Editing a nanobody against a Bacillus MinD family ATPase domain protein

The target is a MinD family ATPase domain protein from Bacillus: MGGFQLEDDIVGYFKQVERYDYIIIDLDKKFFYMEVVQLKTNITSLKISLNLDKDETIIAGNVKQYDPSRLESLIQSFKHTAQTCLEHNLRSPEELFTFWKGN

Starting nanobody, numbered sequentially: EVQLVESGGGLVKPGGSLRLSCAASGFTFSDYSMFWFRQAPGKEREFVSAITTGGSTNYADSVKGRFTISRDNAKNSLYLQMNSLRAEDTAVYYCVTLMVIDDELEDYWGQGTLVTVSS

Structure prediction before any mutation:
Amino acid sequence: MGGFQLEDDIVGYFKQVERYDYIIIDLDKKFFYMEVVQLKTNITSLKISLNLDKDETIIAGNVKQYDPSRLESLIQSFKHTAQTCLEHNLRSPEELFTFWKGN
Amino acid sequence: EVQLVESGGGLVKPGGSLRLSCAASGFTFSDYSMFWFRQAPGKEREFVSAITTGGSTNYADSVKGRFTISRDNAKNSLYLQMNSLRAEDTAVYYCVTLMVIDDELEDYWGQGTLVTVSS
């Protein structure tokens, strides 16, 4: 299971609206793939891949529905997560989540 | 031409088991991560499981502990062992891969195999 996006639904309250599914962590290819899934509809709104050997980020999906600064923050977070996986030899989403809980 | 052909679907009672297979051709199978997705009637396609080129696996929370993904690169084949099946697992199951072609993500999907879990 991936990360979550929080949003105010009512004044002063937070509601989870999106989930981040880290689907592929491939250290041998330095290839990483995640999806952003809308919780209300279960529709994948973004697909993001990283190839760290090629310095390549590819984004597909409903890009225009996202505020540009929020999209940039998500991409940078994913790049940081991918680098963490490389540095700590985390080969699966489960290992990544275990790492996050202990650090 | 990328081809993914699923088989092994059928009708099974709750608590039962099925093993799905996917025969892959038209690409270097061992170079690509492979996926199972499913689509229940009236719902969007849903991630089930993935396996990397190195054999690392990932599962949706709803299937963890019940489903096992595996691959045999020598046979260009992907498998999904499904145990402790529930009515909620009823769906068309798809074998999927992702490729980057001309700087775009391309999904390749099989035609699917139907799994029905019913009393």

All structures and outcomes here are computed predictions, with no binding measured.

Round 1 makes the binder edits p.Ser33Ile, p.Thr53Arg and p.Asp103Trp. Ser33 touches target Ile24, Thr53 hydrogen-bonds to target Asp26 and touches Lys29, and Asp103 lies near target Glu56. The variant greatly underperforms the starting design in silico, with no reliable pose. Losing the threonine's hydrogen bonds may contribute, as may the added bulk.

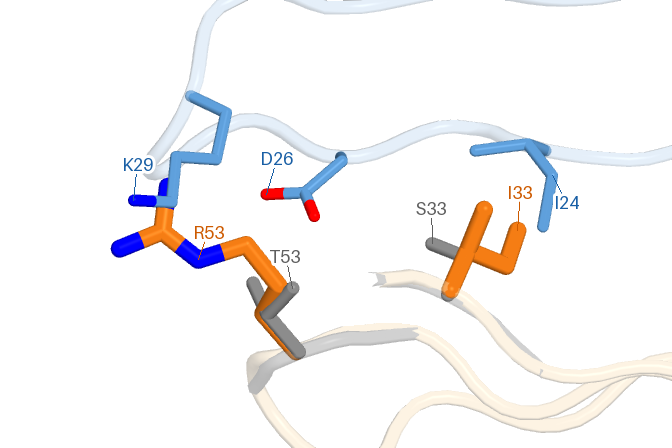
Edits p.Thr53Arg and p.Ser33Ile overlaid on the earlier pose, with old side chains gray, new ones orange and target Ile24, Asp26 and Lys29 blue. Dashes in these pictures mark polar contacts in a single prediction; the text goes by what most predictions agree on, which may be fewer bonds.

Round 2 pairs p.Thr52Asn with p.Thr53Arg in CDR2, where Thr52 rests on target Ile24 and Asp26 and Thr53 bonds to Asp26. The pair is predicted to impair binding severely. The nanobody cannot be placed confidently; arginine complements aspartate in charge but may be too long here.

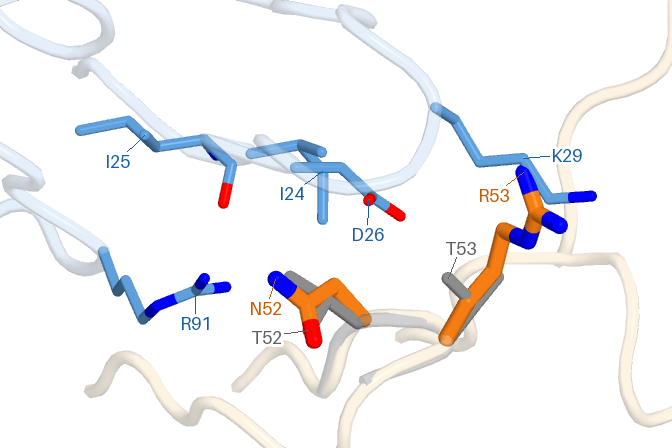
Edits p.Thr52Asn and p.Thr53Arg overlaid near target Ile24, Asp26 and Lys29.

Round 3 tries p.Thr52Leu, beside target Ile24 and Asp26, with p.Leu105Phe in CDR3, where leucine touches target Tyr33 and Lys47. It underperforms by a wide margin in silico. No dependable pose emerges, and either larger side chain could crowd the target's strands.

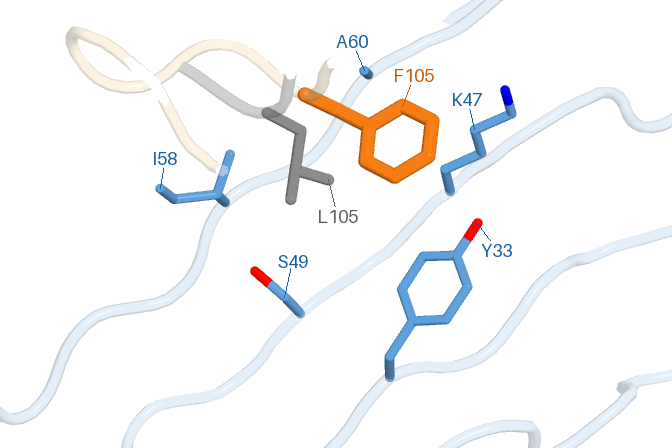
Edit p.Leu105Phe beside target Tyr33, Lys47 and Ile58.

Round 4 applies p.Thr52Val and p.Thr53Leu to the threonines facing target Ile24, Asp26 and Lys29. Predicted binding is strongly impaired, and the pose is uncertain. Both hydroxyls are gone, which may leave target Asp26 short of a polar partner.

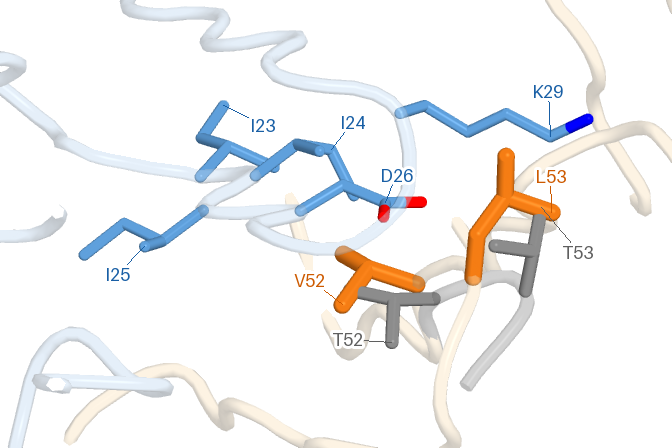
Edits p.Thr52Val and p.Thr53Leu overlaid near target Ile24, Asp26 and Lys29.

Round 5 introduces p.Ser56Trp and p.Asn58Val in CDR2. Ser56 hydrogen-bonds to the target backbone at Arg91; Asn58 does so at Ile23 and touches target Pro93. In silico this heavily underperforms the starting design, with no trustworthy pose. One possible cause is that valine's side chain cannot hydrogen-bond.

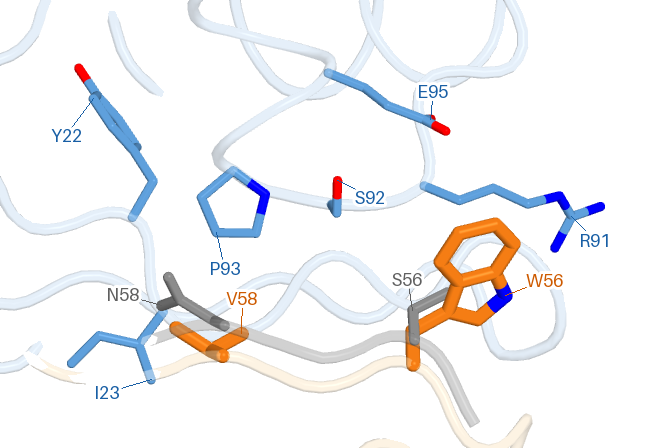
Edits p.Asn58Val and p.Ser56Trp with target Ile23, Arg91 and Pro93.

Round 6 combines p.Thr52Ala, p.Leu98Ile and p.Asp103Gly. Thr52 touches target Ile24 and Asp26, while in CDR3 Leu98 meets target Tyr33 and Asp103 sits near target Glu56. The set is predicted to improve binding and becomes the best design so far. Ala52 keeps the Asp26 contact, Ile98 keeps Tyr33, and Gly103 grazes target Ile58. Binder Glu44 and Ser56 gain packing against target Asn42 and Arg91, respectively. Relief of charge repulsion at 103 or a closer fit at 52 could explain the gain, though neither is isolated.

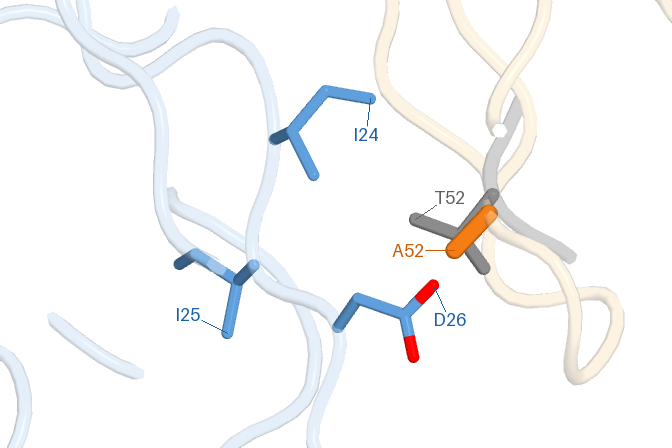
Edit p.Thr52Ala beside target Ile24, Ile25 and Asp26.

Round 7 adds p.Leu105Ile and p.Asp107Glu in CDR3. Leu105 now lies against target Lys47, Ser49 and Ile58, and Asp107 forms a salt bridge with that lysine. The variant outperforms the best design so far in silico, and both edits are kept. The same contacts persist, and Glu107 also approaches the like-charged target Glu35, so the contacts do not explain the gain.

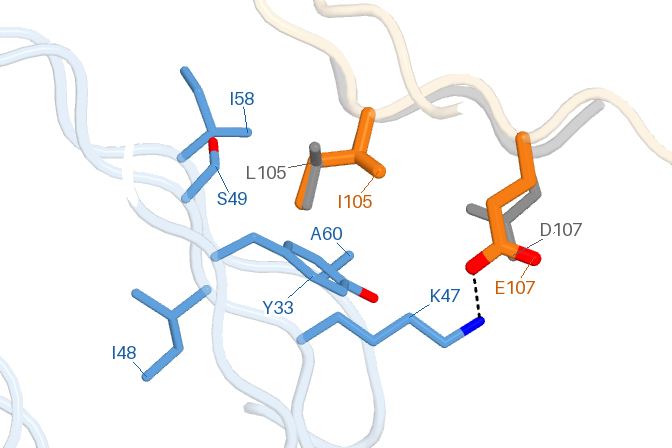
Edits p.Leu105Ile and p.Asp107Glu with target Lys47, Ser49 and Ile58.

Round 8 makes p.Phe35Gly in CDR1 and p.Ser56Gly. Phe35 rests on target Ile23 and Ile24, and Ser56 on target Arg91. Together they are predicted to improve binding and are carried forward. Gly35 has no lasting target contact and Gly56 only brushes Arg91, but binder Ile105 gains target Tyr33. Removing side chains may let the nanobody settle differently against the strands.

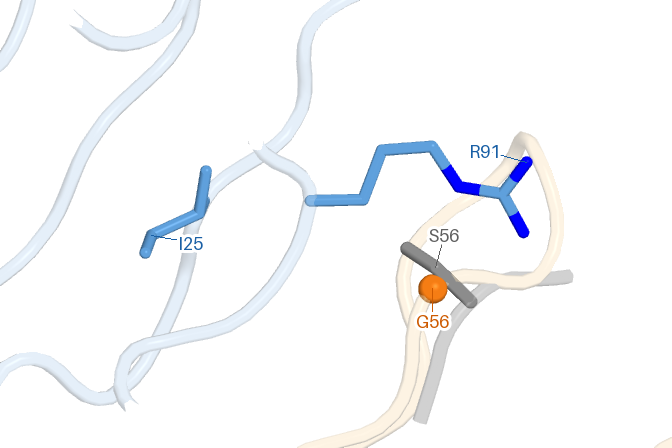
Edit p.Ser56Gly near target Ile25 and Arg91.

Round 9 tests p.Ala52Ser and p.Ile105Leu. Ala52 touches target Asp26, and Ile105 spans target Tyr33, Lys47, Ile48, Ser49 and Ile58. Predicted binding is essentially unchanged, and the edits are not adopted. Ser52 retains Asp26, while Leu105 loses Ile48 and Ser49. Binder Val100 gains target Ile58 and binder Ile98 loses target Ile24. These conservative swaps appear to redistribute packing at little net cost.

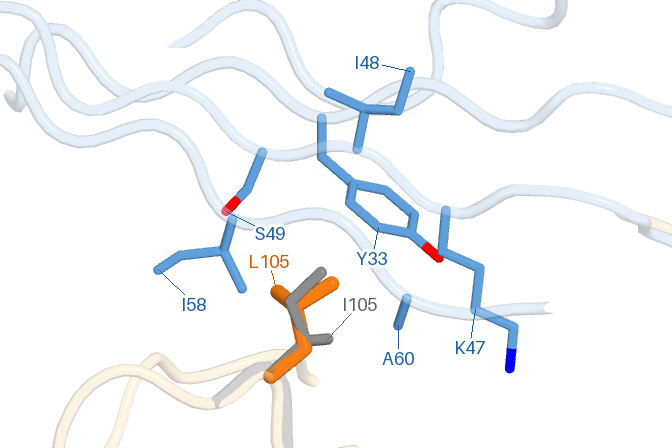
Edit p.Ile105Leu among target Tyr33, Lys47, Ser49 and Ile58.

Round 10 brings p.Ser33Asp and p.Gly103Glu. Ser33 touches target Ile24 and hydrogen-bonds to Asp26, and Gly103 skims target Ile58. The variant falls far short, underperforming in silico without a reliable pose. The new acids may be repelled by target Asp26 and Glu56.

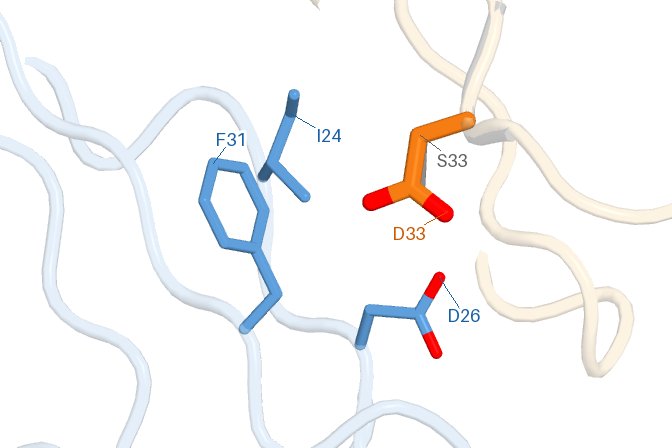
Edit p.Ser33Asp overlaid near target Ile24, Asp26 and Phe31.

In round 11, p.Ala52Arg and p.Gly103Leu replace the alanine against target Asp26 and the glycine grazing target Ile58. They are predicted to impair binding sharply, leaving the pose unresolved. Position 52 may lack room for arginine, despite the nearby acid.

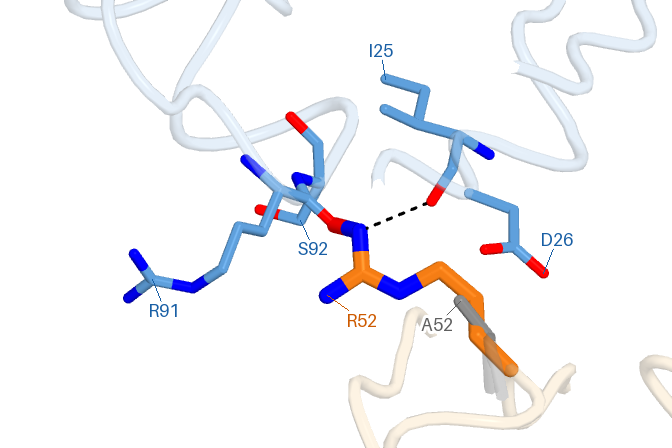
Edit p.Ala52Arg with target Ile25, Asp26 and Arg91.

Round 12 joins p.Asn58Ile with p.Glu104Asp. Asn58 bonds to the target backbone at Tyr22 and Ile23 and touches Pro93, while Glu104 in CDR3 scarcely reaches target Ile58. The result greatly underperforms in silico and gives no convincing pose. Losing the asparagine's hydrogen bonds seems the likelier cause.

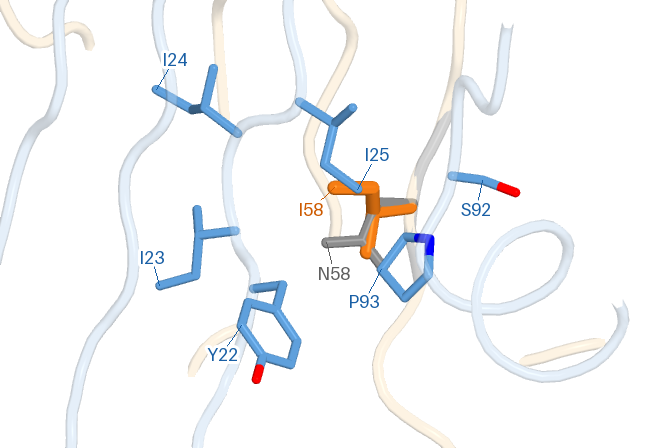
Edit p.Asn58Ile overlaid near target Tyr22, Ile23 and Pro93.

Round 13 makes p.Ser33Phe and p.Glu107Arg. Ser33 contacts target Ile24 and Asp26, and Glu107 pairs with target Lys47 near Glu35. Modelled binding is severely impaired, with no settled pose. Arginine could suit Glu35 but would probably repel Lys47, and phenylalanine cannot replace the serine's hydrogen bond.

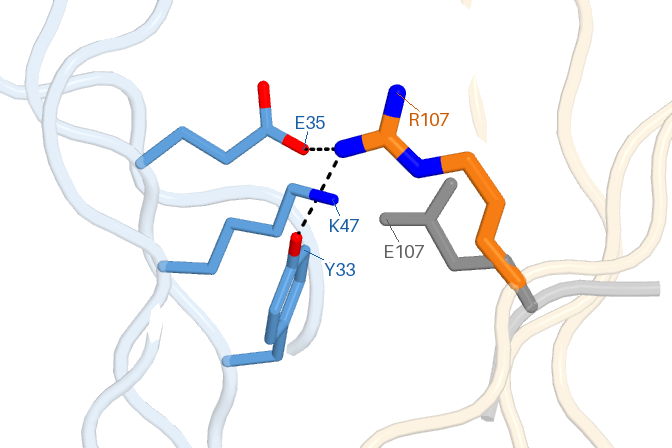
Edit p.Glu107Arg beside target Tyr33, Glu35 and Lys47.

Round 14 tries p.Ser33Tyr, at the serine contacting target Ile24 and Asp26, and p.Gly55Arg, at a CDR2 glycine without a stable contact. In silico the variant underperforms by a large margin. Tyr33 lies on target Ile23 and Ile24 without bonding to Asp26, and Arg55 just reaches target Arg91. Binder Ala50 loses target Ile23, and binder Ile105 loses target Ile48. The ring may win its own packing at the expense of a hydrogen bond and the surrounding fit.

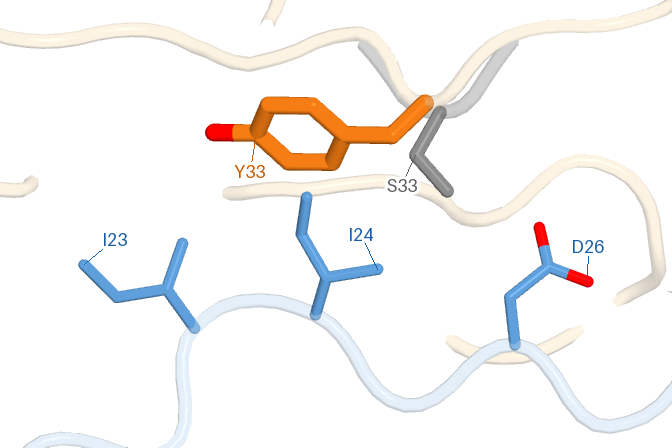
Edit p.Ser33Tyr with target Ile23, Ile24 and Asp26.

Round 15 combines p.Met34Asn in CDR1 with p.Asn58Lys. Met34 makes no consistent target contact, whereas Asn58 bonds to target Tyr22 and Ile23. The edits are predicted to impair binding greatly, and placement is uncertain. Lysine may not reproduce the amide's bonding geometry, and residue 34 usually faces a nanobody's core, where asparagine could be disruptive.

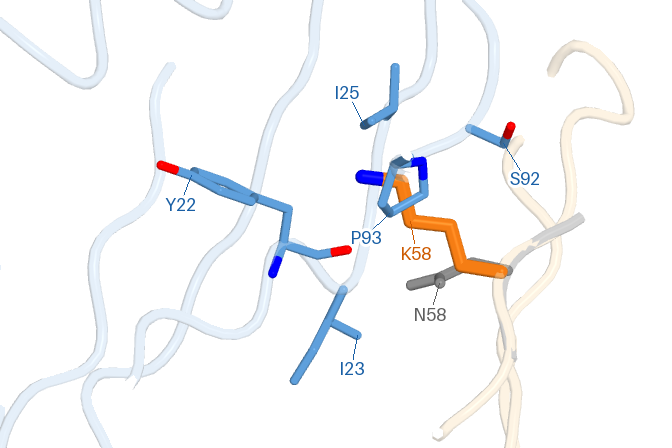
Edit p.Asn58Lys overlaid near target Tyr22, Ile23 and Pro93.

Round 16 applies p.Asp31Trp, p.Asn58Val and p.Ile105Tyr. Asp31 in CDR1 forms a salt bridge with target Lys29, Asn58 bonds to the target backbone, and Ile105 covers the patch around target Tyr33 and Ile58. The trio underperforms drastically in silico, with no credible pose. Lost polar contacts and aromatic crowding could both contribute.

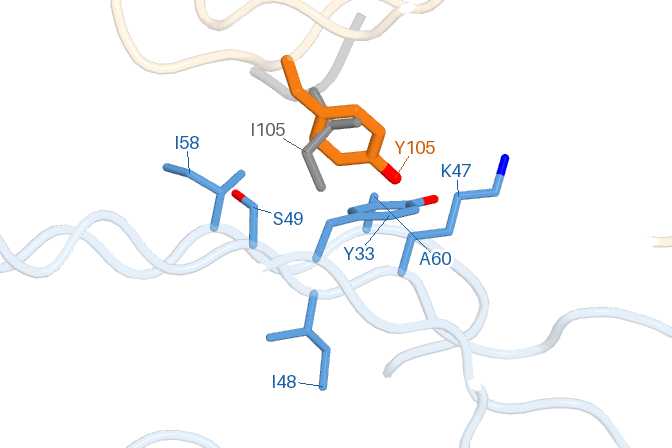
Edit p.Ile105Tyr overlaid near target Tyr33, Lys47 and Ile58.

Round 17 tests p.Asp31Trp, p.Ala50Phe and p.Gly54Gln. Asp31 pairs with target Lys29, while in CDR2 Ala50 touches target Ile23 and Gly54 skims target Asp28 and Arg91. This is predicted to impair binding heavily. Without a dependable pose, the lost salt bridge and added bulk remain only plausible causes.

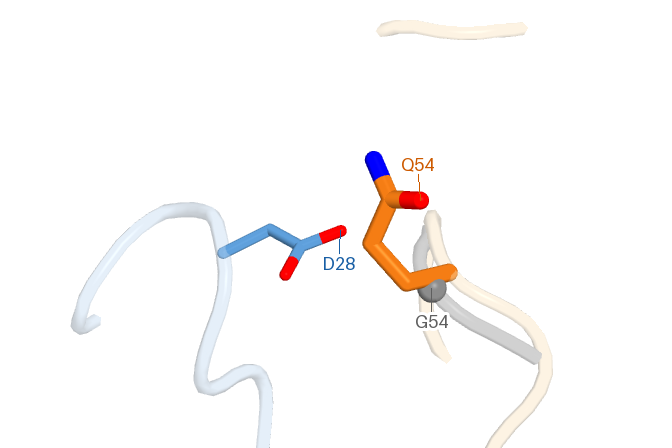
Edit p.Gly54Gln near target Asp28.

The best design overall comes from round 8 and far outperforms the start in silico, with a confidently predicted interface. It carries p.Phe35Gly, p.Thr52Ala, p.Ser56Gly, p.Leu98Ile, p.Asp103Gly, p.Leu105Ile and p.Asp107Glu.

Its sequence: EVQLVESGGGLVKPGGSLRLSCAASGFTFSDYSMGWFRQAPGKEREFVSAIATGGGTNYADSVKGRFTISRDNAKNSLYLQMNSLRAEDTAVYYCVTIMVIDGEIEEYWGQGTLVTVSS

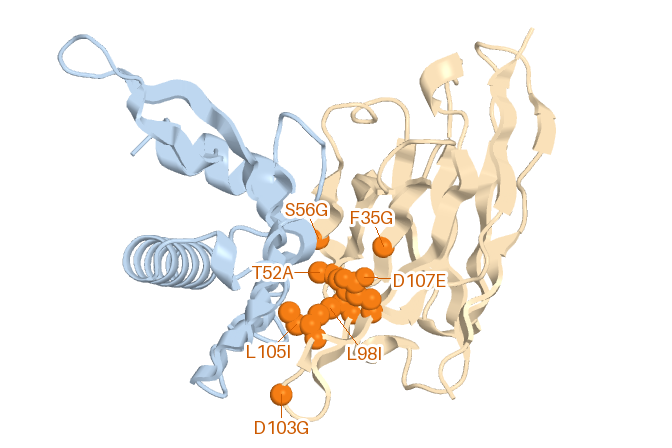
The whole final complex, with the target pale blue, the binder pale orange and side chains changed from the start as orange spheres.

For this target, the predictions favor a binder with compact polar anchors: Ser33 and Thr53 bonding to target Asp26, and Asn58 bonding to the target backbone at Tyr22 and Ile23. Acids at binder positions 31 and 107 pair with target Lys29 and Lys47. Aliphatic residues at 98, 100 and 105 cover target Ile24, Phe31, Tyr33 and Ile58, while binder Phe47 and Ala50 meet target Ile23 and binder Glu44 rests on target Asn42 and Ile43.

The predictions also favor a small residue at binder position 52 and glycines at 35, 56 and 103. They disfavor variants that replace the polar anchors, put acids beside target Asp26 or Glu56, or add aromatics or arginine to the binding loops. Every round changes several residues, so these preferences for single positions remain inferences.